The starting design was a 112-residue nanobody against a small peptidoglycan-associated lipoprotein from Paenibacillus, modelled lying across a helix and a neighbouring strand of the target.

Target sequence: MRKLLLLALLVTLITGCSSNDREKAIDYLVKNQTNDVTVIVFGDKPSERSYIIDLQKNLQYINENLRTDNPIANVSYIDVSEKQQYNLEEIFKIQTYPHIIVFEKNQIVLEAQTPDEIVRFYEKEK

Starting nanobody: EVQLVESGGGLVQAGGSLRLSCVASGIIFKFSAVAWYRQPPGNERDWVATISGSTTKYADSVKGRFTVSRDNAKNTLYLQMNSLEPEDTATYYCWDKWVSIWGQGTLVTVSS

Co-folded model of the target and the binder:
Amino acid sequence: MRKLLLLALLVTLITGCSSNDREKAIDYLVKNQTNDVTVIVFGDKPSERSYIIDLQKNLQYINENLRTDNPIANVSYIDVSEKQQYNLEEIFKIQTYPHIIVFEKNQIVLEAQTPDEIVRFYEKEK
Amino acid sequence: EVQLVESGGGLVQAGGSLRLSCVASGIIFKFSAVAWYRQPPGNERDWVATISGSTTKYADSVKGRFTVSRDNAKNTLYLQMNSLEPEDTATYYCWDKWVSIWGQGTLVTVSS
Repeated sequence: MRKLLLLALLVTLITGCSSNDREKAIDYLVKNQTNDVTVIVFGDKPSERSYIIDLQKNLQYINENLRTDNPIANVSYIDVSEKQQYNLEEIFKIQTYPHIIVFEKNQIVLEAQTPDEIVRFYEKEK
Repeated sequence: EVQLVESGGGLVQAGGSLRLSCVASGIIFKFSAVAWYRQPPGNERDWVATISGSTTKYADSVKGRFTVSRDNAKNTLYLQMNSLEPEDTATYYCWDKWVSIWGQGTLVTVSS
């Protein structure tokens, strides 16, 4: 009983530190938002122009057809090979690129690889 | 396909104001990180200001004098330049971070 409680406390402390770093990273990524949705694209090199253009077309489609009342306005690209304030790869367990995380406020609602997955997500939410 | 076109440069006396514009085609500024850079004669390009989402950032040399803004309906980036100094003389460039593309630039000359 006491040994299991000590192990649970140790796991909780480690998880708490991880959770605290994750919360700080999320706050950093979504700060100064004018609406509740933030789209972040993680890459390990500069993205192909066609990928970026496709992302923008898909986001425009979402705003015009699926989220007309609360359009997506907060979009960022992060190159993880550049120096970052947080170890975002480790915090978000990113293994393949490009990687998309969609936040609603401070909550992750979607992790994806392609812009089309964002469209499908919001089509289902509609 | 992707183009950025700056305008609004010209000759102005020290203490004056100018507003620069950058119109984009082939990309959507509201879904991007866009910036103003400037290249003084005979020097390298220096960062001036960035707008990404609702966040704006400024070089120390222009804080309080320059304001970056975006008109999403017109897909246009602006730089309002007030209290201009001769040291602000440069070619001003619009840059989109996401597609790594530059405009052709617009010349600003600030006379004493």

Numbering runs sequentially along each chain, not by an antibody scheme. In CDR1, I28 and F31 lay against target Q56 and Q60 and made backbone hydrogen bonds to Q56, with F31 also reaching target L59 and V75. In CDR3, W98 rested on target V41, I52, L55 and V75 through Y77, while V99 met target R49 and I52. In CDR2, S54 hydrogen-bonded to the backbone of target N32.

All structures and binding outcomes here were estimated by computation, and none was measured. Each design was built on, and compared with, the best design so far.

## Design 1: S100N

For predicted binding, S100N was inconsequential, and it was not kept. Serine and asparagine alike only grazed target R49 from CDR3, so the amide apparently found nothing to do. Binder W98 lost its contact with target L55 at no evident cost.

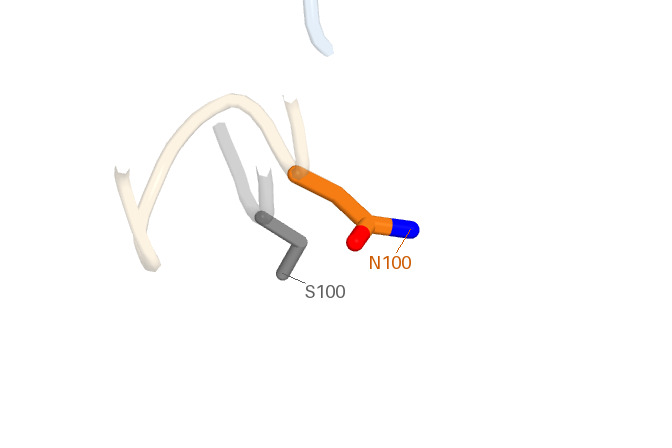
S100N, with the old side chain gray and the new one orange; target residues, blue in the close-ups, are too distant to appear here. Dashes in these pictures mark polar contacts in a single prediction; some don't hold up in repeat predictions, and the text doesn't count them.

## Design 2: S52Q

The predicted effect of S52Q was favorable for binding. The CDR2 serine had only brushed target V75 and S76, whereas glutamine hydrogen-bonded to S76, presumably thanks to its longer reach. That seemed to outweigh losing the backbone bond from binder F31 to target Q56, and the mutation was carried forward.

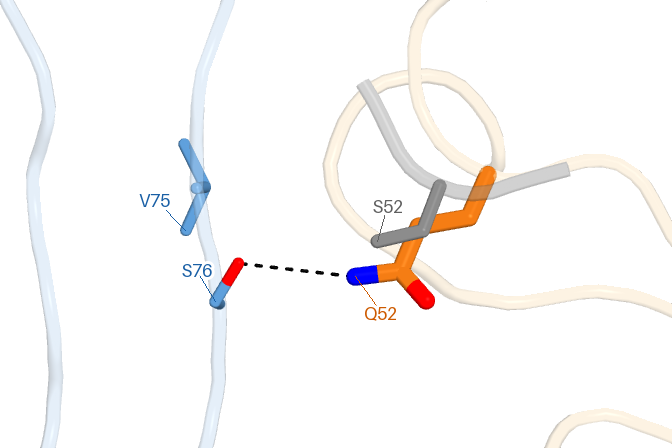
S52Q beside target V75 and S76.

## Design 3: I28N

What I28N did to predicted binding was weaken it sharply. The backbone bond to target Q56 survived, but the packing against Q56 and Q60 went, and binder F31 also lost target Q60. Glutamines offer methylene groups as well as polar tips, which probably suited isoleucine better. Gaining a salt bridge from binder K97 to target E82, and contact between binder W98 and target V41, did not compensate. I28 stayed.

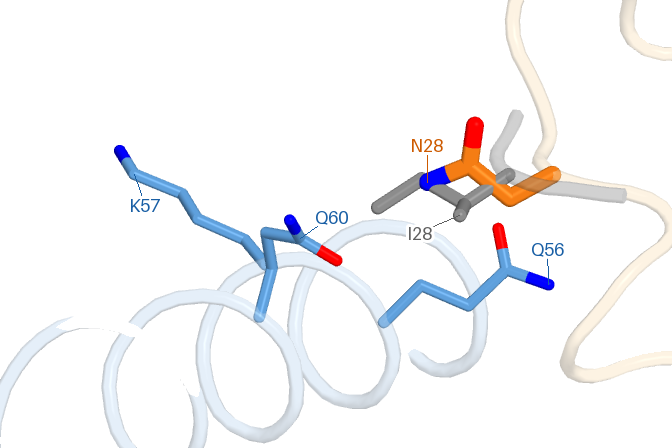
I28N with target Q56, K57 and Q60.

## Design 4: S32P

Applied to this binder, S32P yielded a far looser predicted binder and was dropped. The serine had hardly touched target Q56, yet with proline the nanobody could not be placed reliably. Proline restricts the backbone and removes its amide hydrogen, so it may have distorted CDR1 next to F31.

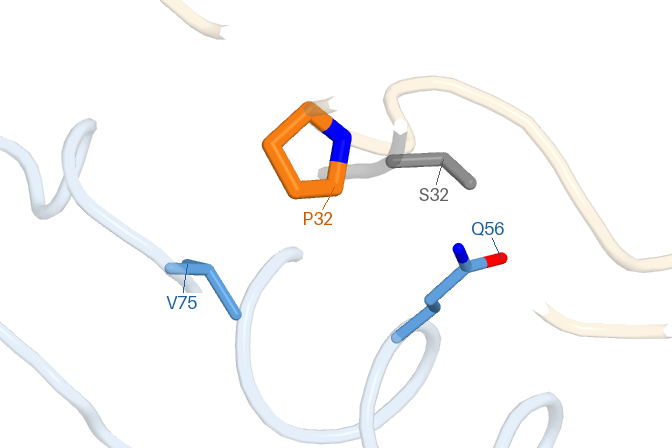
S32P laid onto the earlier pose, near target Q56 and V75.

## Design 5: I27S/V99D

For modelled binding, I27S/V99D was very harmful, and neither mutation was kept. Binder I27 had skimmed target I53 and Q56, and V99 had sat against target R49 and I52; afterwards no dependable pose emerged. Burying a carboxylate beside an isoleucine could be costly even with an arginine nearby, but the two mutations were not separated.

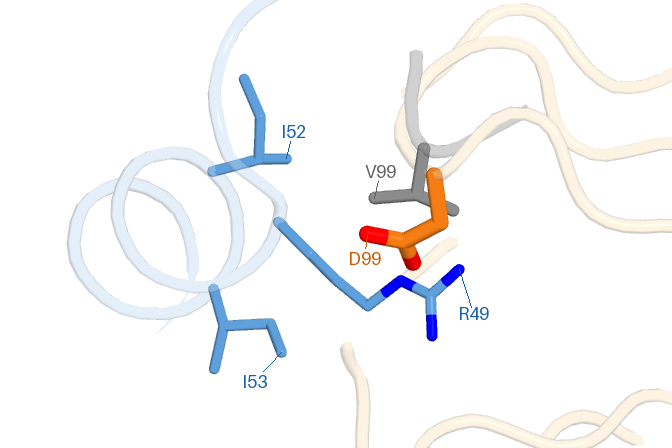
V99D superposed on the earlier pose, with target R49, I52 and I53.

## Design 6: F31D

The computed effect of F31D was strongly unfavorable for binding, so it was discarded. The phenyl ring had bridged the target's helix, at Q56, L59 and Q60, and its strand, at V75. Aspartate gave no convincing complex, plausibly because a short, charged group could not cover this partly hydrophobic patch.

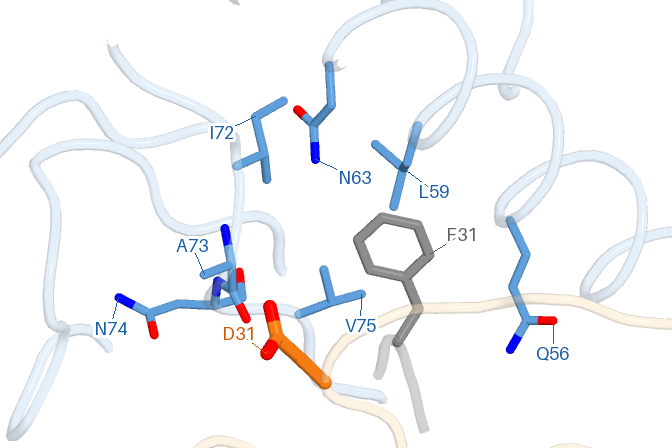
F31D laid onto the earlier pose, facing target Q56, L59 and V75.

## Design 7: K30F

K30F left predicted binding about as it was. The lysine's hydrogen bond to target Q60 gave way to ring packing against target A73, apparently an even trade, and the lysine stayed.

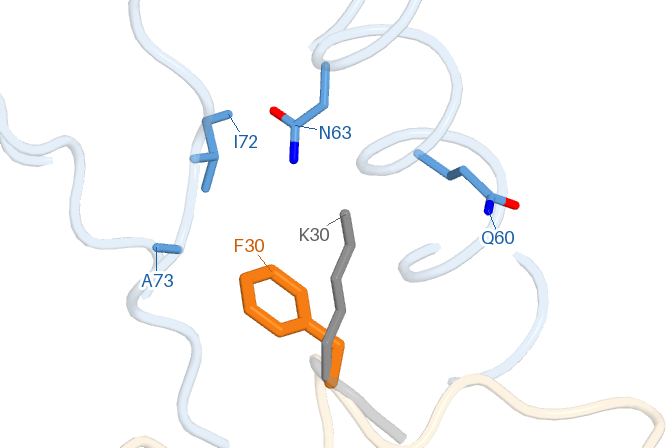
K30F among target Q60, N63, I72 and A73.

## Design 8: F31L

F31L yielded a binder expected to be much looser and was rejected. The ring's contacts with target Q56, L59, Q60 and V75 gave way to an uncertain placement. Since leucine is also hydrophobic, the site seemed to need the size or flat shape of phenylalanine as well.

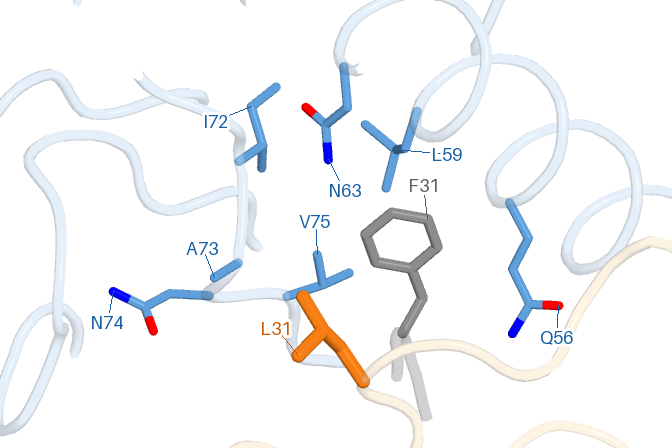
F31L superposed on the earlier pose, near target Q56, L59 and V75.

## Design 9: I27P/S54D

For predicted binding, I27P/S54D was severely harmful and went no further. Binder I27 had only light contact with target I53 and Q56, as S54 by then had with target N32 and T34, yet the variant found no reliable pose. Those contacts did not explain the loss; either a proline in CDR1 or a new charge in CDR2 might have.

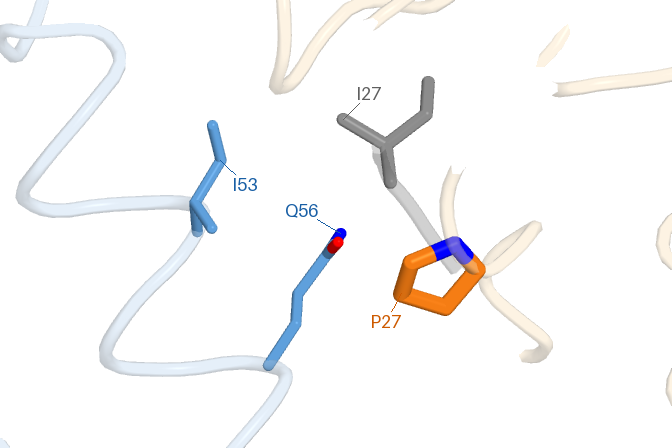
I27P laid onto the earlier pose, beside target I53 and Q56.

## Design 10: F31Q

The effect of F31Q on computed binding was highly unfavorable, and F31 was retained. Where the ring had nestled among target Q56, L59, Q60 and V75, glutamine supported no trustworthy complex. Charged, aliphatic and neutral polar replacements had now fared alike, which pointed to the aromatic ring itself.

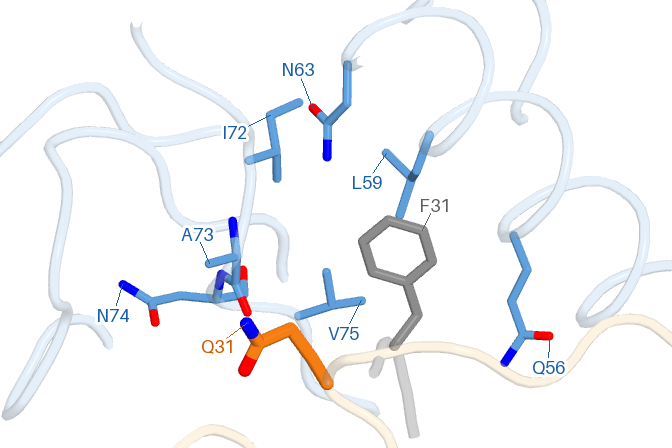
F31Q superposed on the earlier pose, with target Q56, L59 and V75.

## Design 11: S32F

What S32F did to modelled binding was weaken it greatly, so it was set aside. The serine's glancing contact with target Q56 was replaced by no well-defined pose at all. Taken with S32P, this suggested that the loop needed a small or polar residue here to hold its shape.

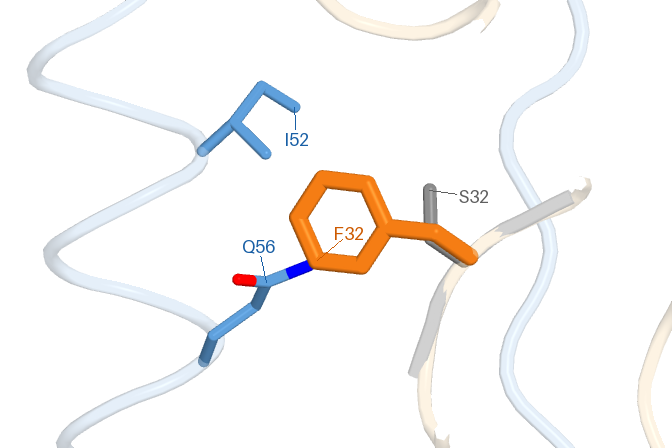
S32F laid onto the earlier pose, near target I52 and Q56.

## Design 12: G26A/K30R

G26A/K30R yielded a much looser binder in the prediction and was not adopted. Binder G26 had just reached target I53, and K30 had hydrogen-bonded to target Q60; the variant could not be positioned with confidence. Position 30 had tolerated phenylalanine, which cast some suspicion on losing glycine's backbone freedom, but arginine could not be ruled out.

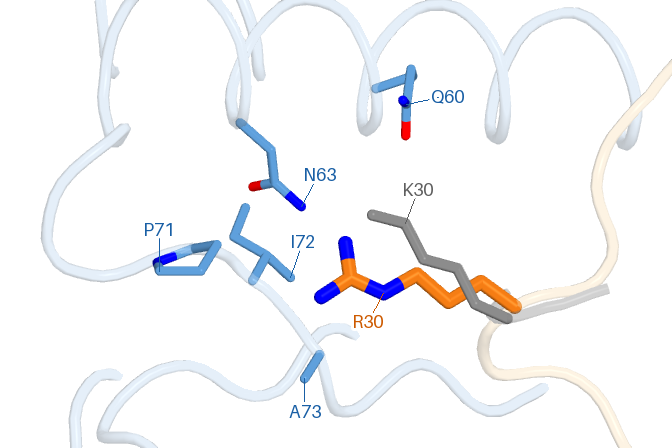
K30R superposed on the earlier pose, with target Q60, N63 and A73.

## Design 13: I28Y/S32P

For computed binding, I28Y/S32P was very harmful, and both mutations were dropped. Binder I28 had lain against target Q56 and Q60, with S32 at the edge of Q56, and no credible pose remained. S32P had done similar damage alone, so this said little about tyrosine.

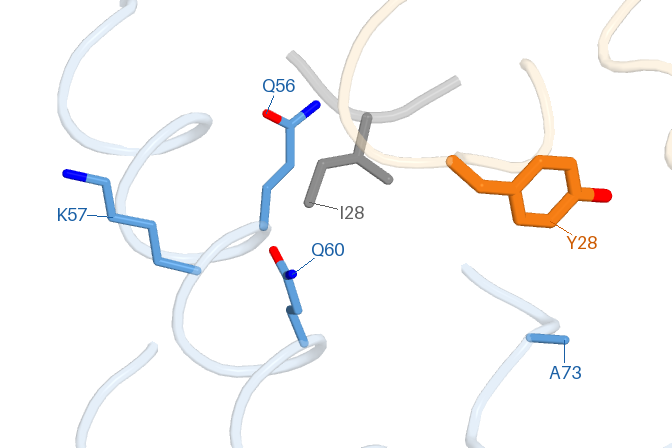
I28Y with target Q56, K57, Q60 and A73.

## Design 14: G53N

The modelled effect of G53N was favorable for binding, and it joined S52Q in the best design so far. Glycine had made no lasting contact, whereas asparagine leaned on target N74 and hydrogen-bonded to the backbone of target V75. An amide is a natural partner for a strand's exposed backbone.

Binder F31, W98 and V99 also gained backbone bonds to target Q56, S47 and R49, respectively, although binder V2 lost its packing against R49. Securing CDR2 may have helped seat the other loops.

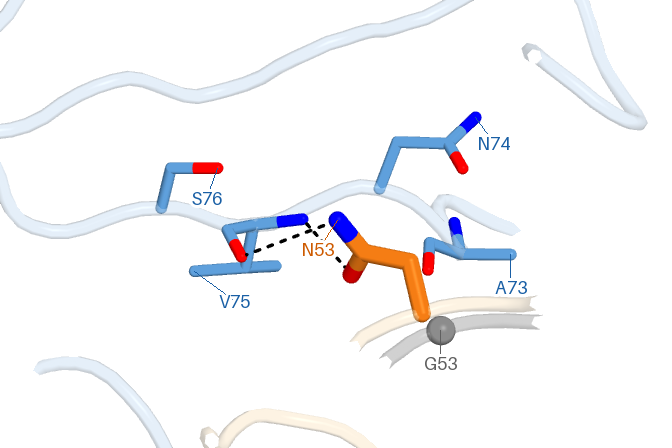
G53N alongside target A73, N74, V75 and S76.

## Design 15: K30G/N53G

K30G/N53G weakened predicted binding drastically and was discarded. Both glycines merely brushed target A73. Gone were the hydrogen bonds to target Q60 and V75, the packing against target N74, and binder F31's contact with V75. Undoing G53N probably explained some of the loss, but the share due to K30G was not isolated.

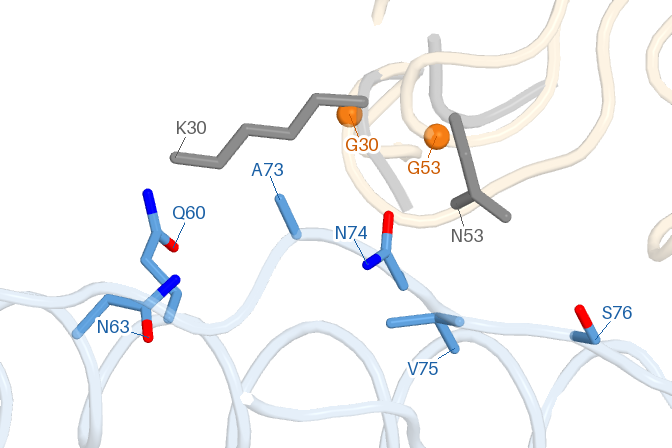
K30G/N53G with target Q60, A73, N74 and V75.

## Design 16: I101Q

I101Q yielded a binder predicted to be about equivalent to the best design so far, and I101 stayed. This CDR3 position exchanged packing against target R49 for a hydrogen bond to it. Arginine, with its aliphatic stem and polar head, seemed to accept either partner.

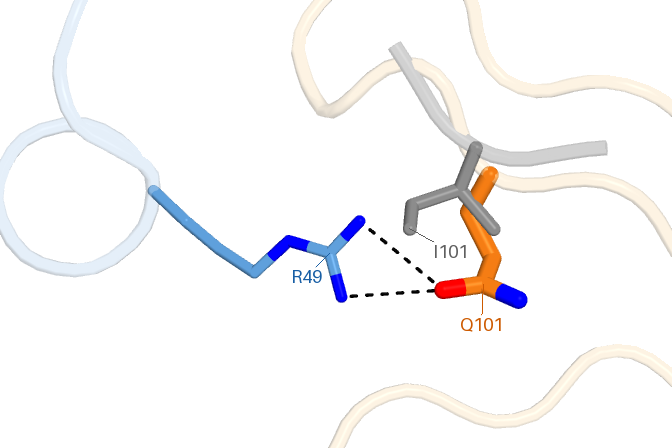
I101Q next to target R49.

## Design 17: N53I

For predicted binding, N53I was seriously harmful, so N53 remained. The nanobody took a different pose, with isoleucine against target Y28 and I78 instead of N74 and V75. Its side chain cannot hydrogen-bond, which suggested that asparagine's advantage over glycine came from its amide more than its bulk.

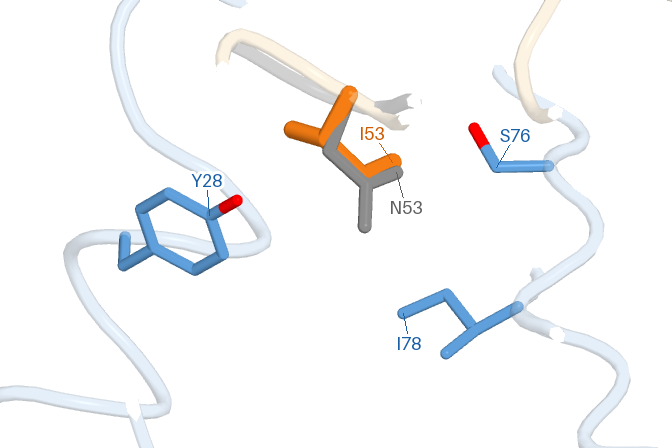
N53I with the old binder laid onto the new pose, near target Y28, S76 and I78.

## Design 18: I28M

The computed effect of I28M was neutral for binding, and it was not carried forward. Methionine preserved the backbone bond to target Q56 and the packing against Q56 and Q60, while binder V2 regained contact with target R49. Set beside I28N, this implied that nonpolar surface mattered more here than exact shape.

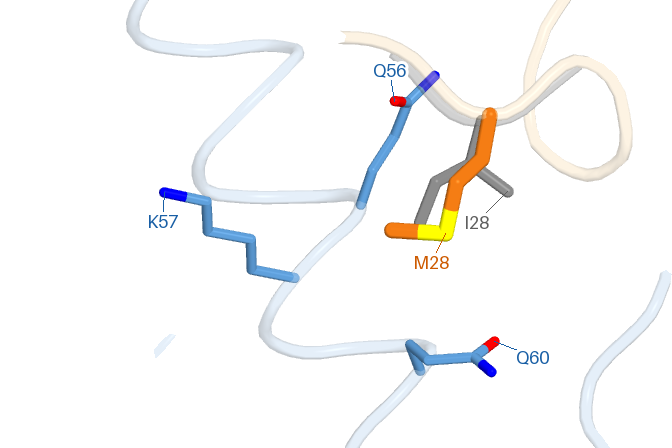
I28M beside target Q56, K57 and Q60.

## Design 19: I27L/K57N

What I27L/K57N did to predicted binding was strengthen it, and both mutations were kept. The contacts did not explain why. Binder I27 had by then rested against target I53, while leucine only grazed I53 and Q56, and binder position 57 had no persistent target contact before or after. Neither mutation could be credited alone.

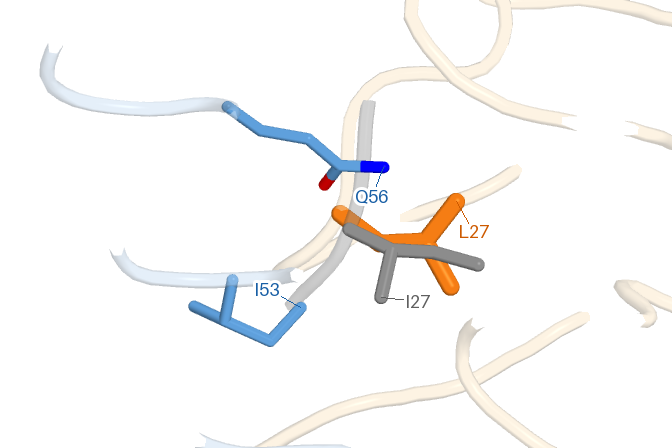
I27L near target I53 and Q56.

## The final design

The overall best carried I27L/S52Q/G53N/K57N. It was predicted to bind far better than the starting nanobody, with a confidently modelled interface.

Final sequence: EVQLVESGGGLVQAGGSLRLSCVASGLIFKFSAVAWYRQPPGNERDWVATIQNSTTNYADSVKGRFTVSRDNAKNTLYLQMNSLEPEDTATYYCWDKWVSIWGQGTLVTVSS

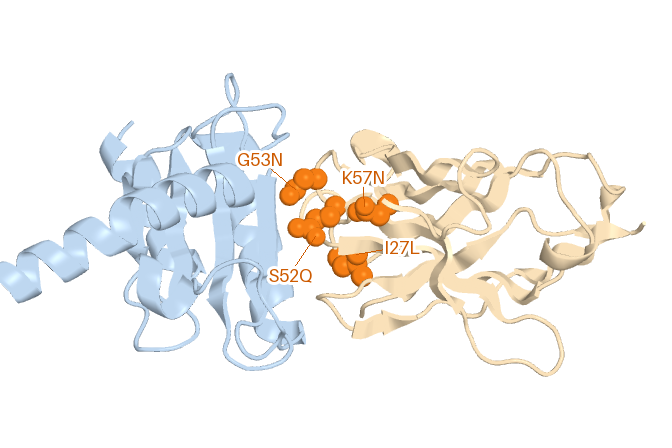
The whole final complex, with the target pale blue, the binder pale orange and the side chains of I27L/S52Q/G53N/K57N as orange spheres.

## What this target wanted

The predictions favored nonpolar packing along the target's helix and hydrogen bonding along its strand. In CDR1, that meant phenylalanine at 31, spanning target Q56, L59, Q60 and V75, and a hydrophobic residue such as isoleucine or methionine at 28. In CDR2, they favored amides: Q52 to reach target S76, and N53 for target N74 and the V75 backbone.

In the final CDR3, W98 covered target I52 and V75 through Y77, and V99 lay against target R49 and I53. Hydrophobic side chains looked appropriate at both, though W98 was never mutated and V99 never alone. Binder positions 30, 100 and 101 each accepted a substitution with little predicted change.

The predictions argued against replacing the binder's F31, even with leucine, and against asparagine at 28, proline or phenylalanine at 32, and giving up the amide at 53. Aspartate at 54 or 99, serine or proline at 27, alanine at 26, and glycine or arginine at 30 also warranted caution, although each appeared only alongside another mutation.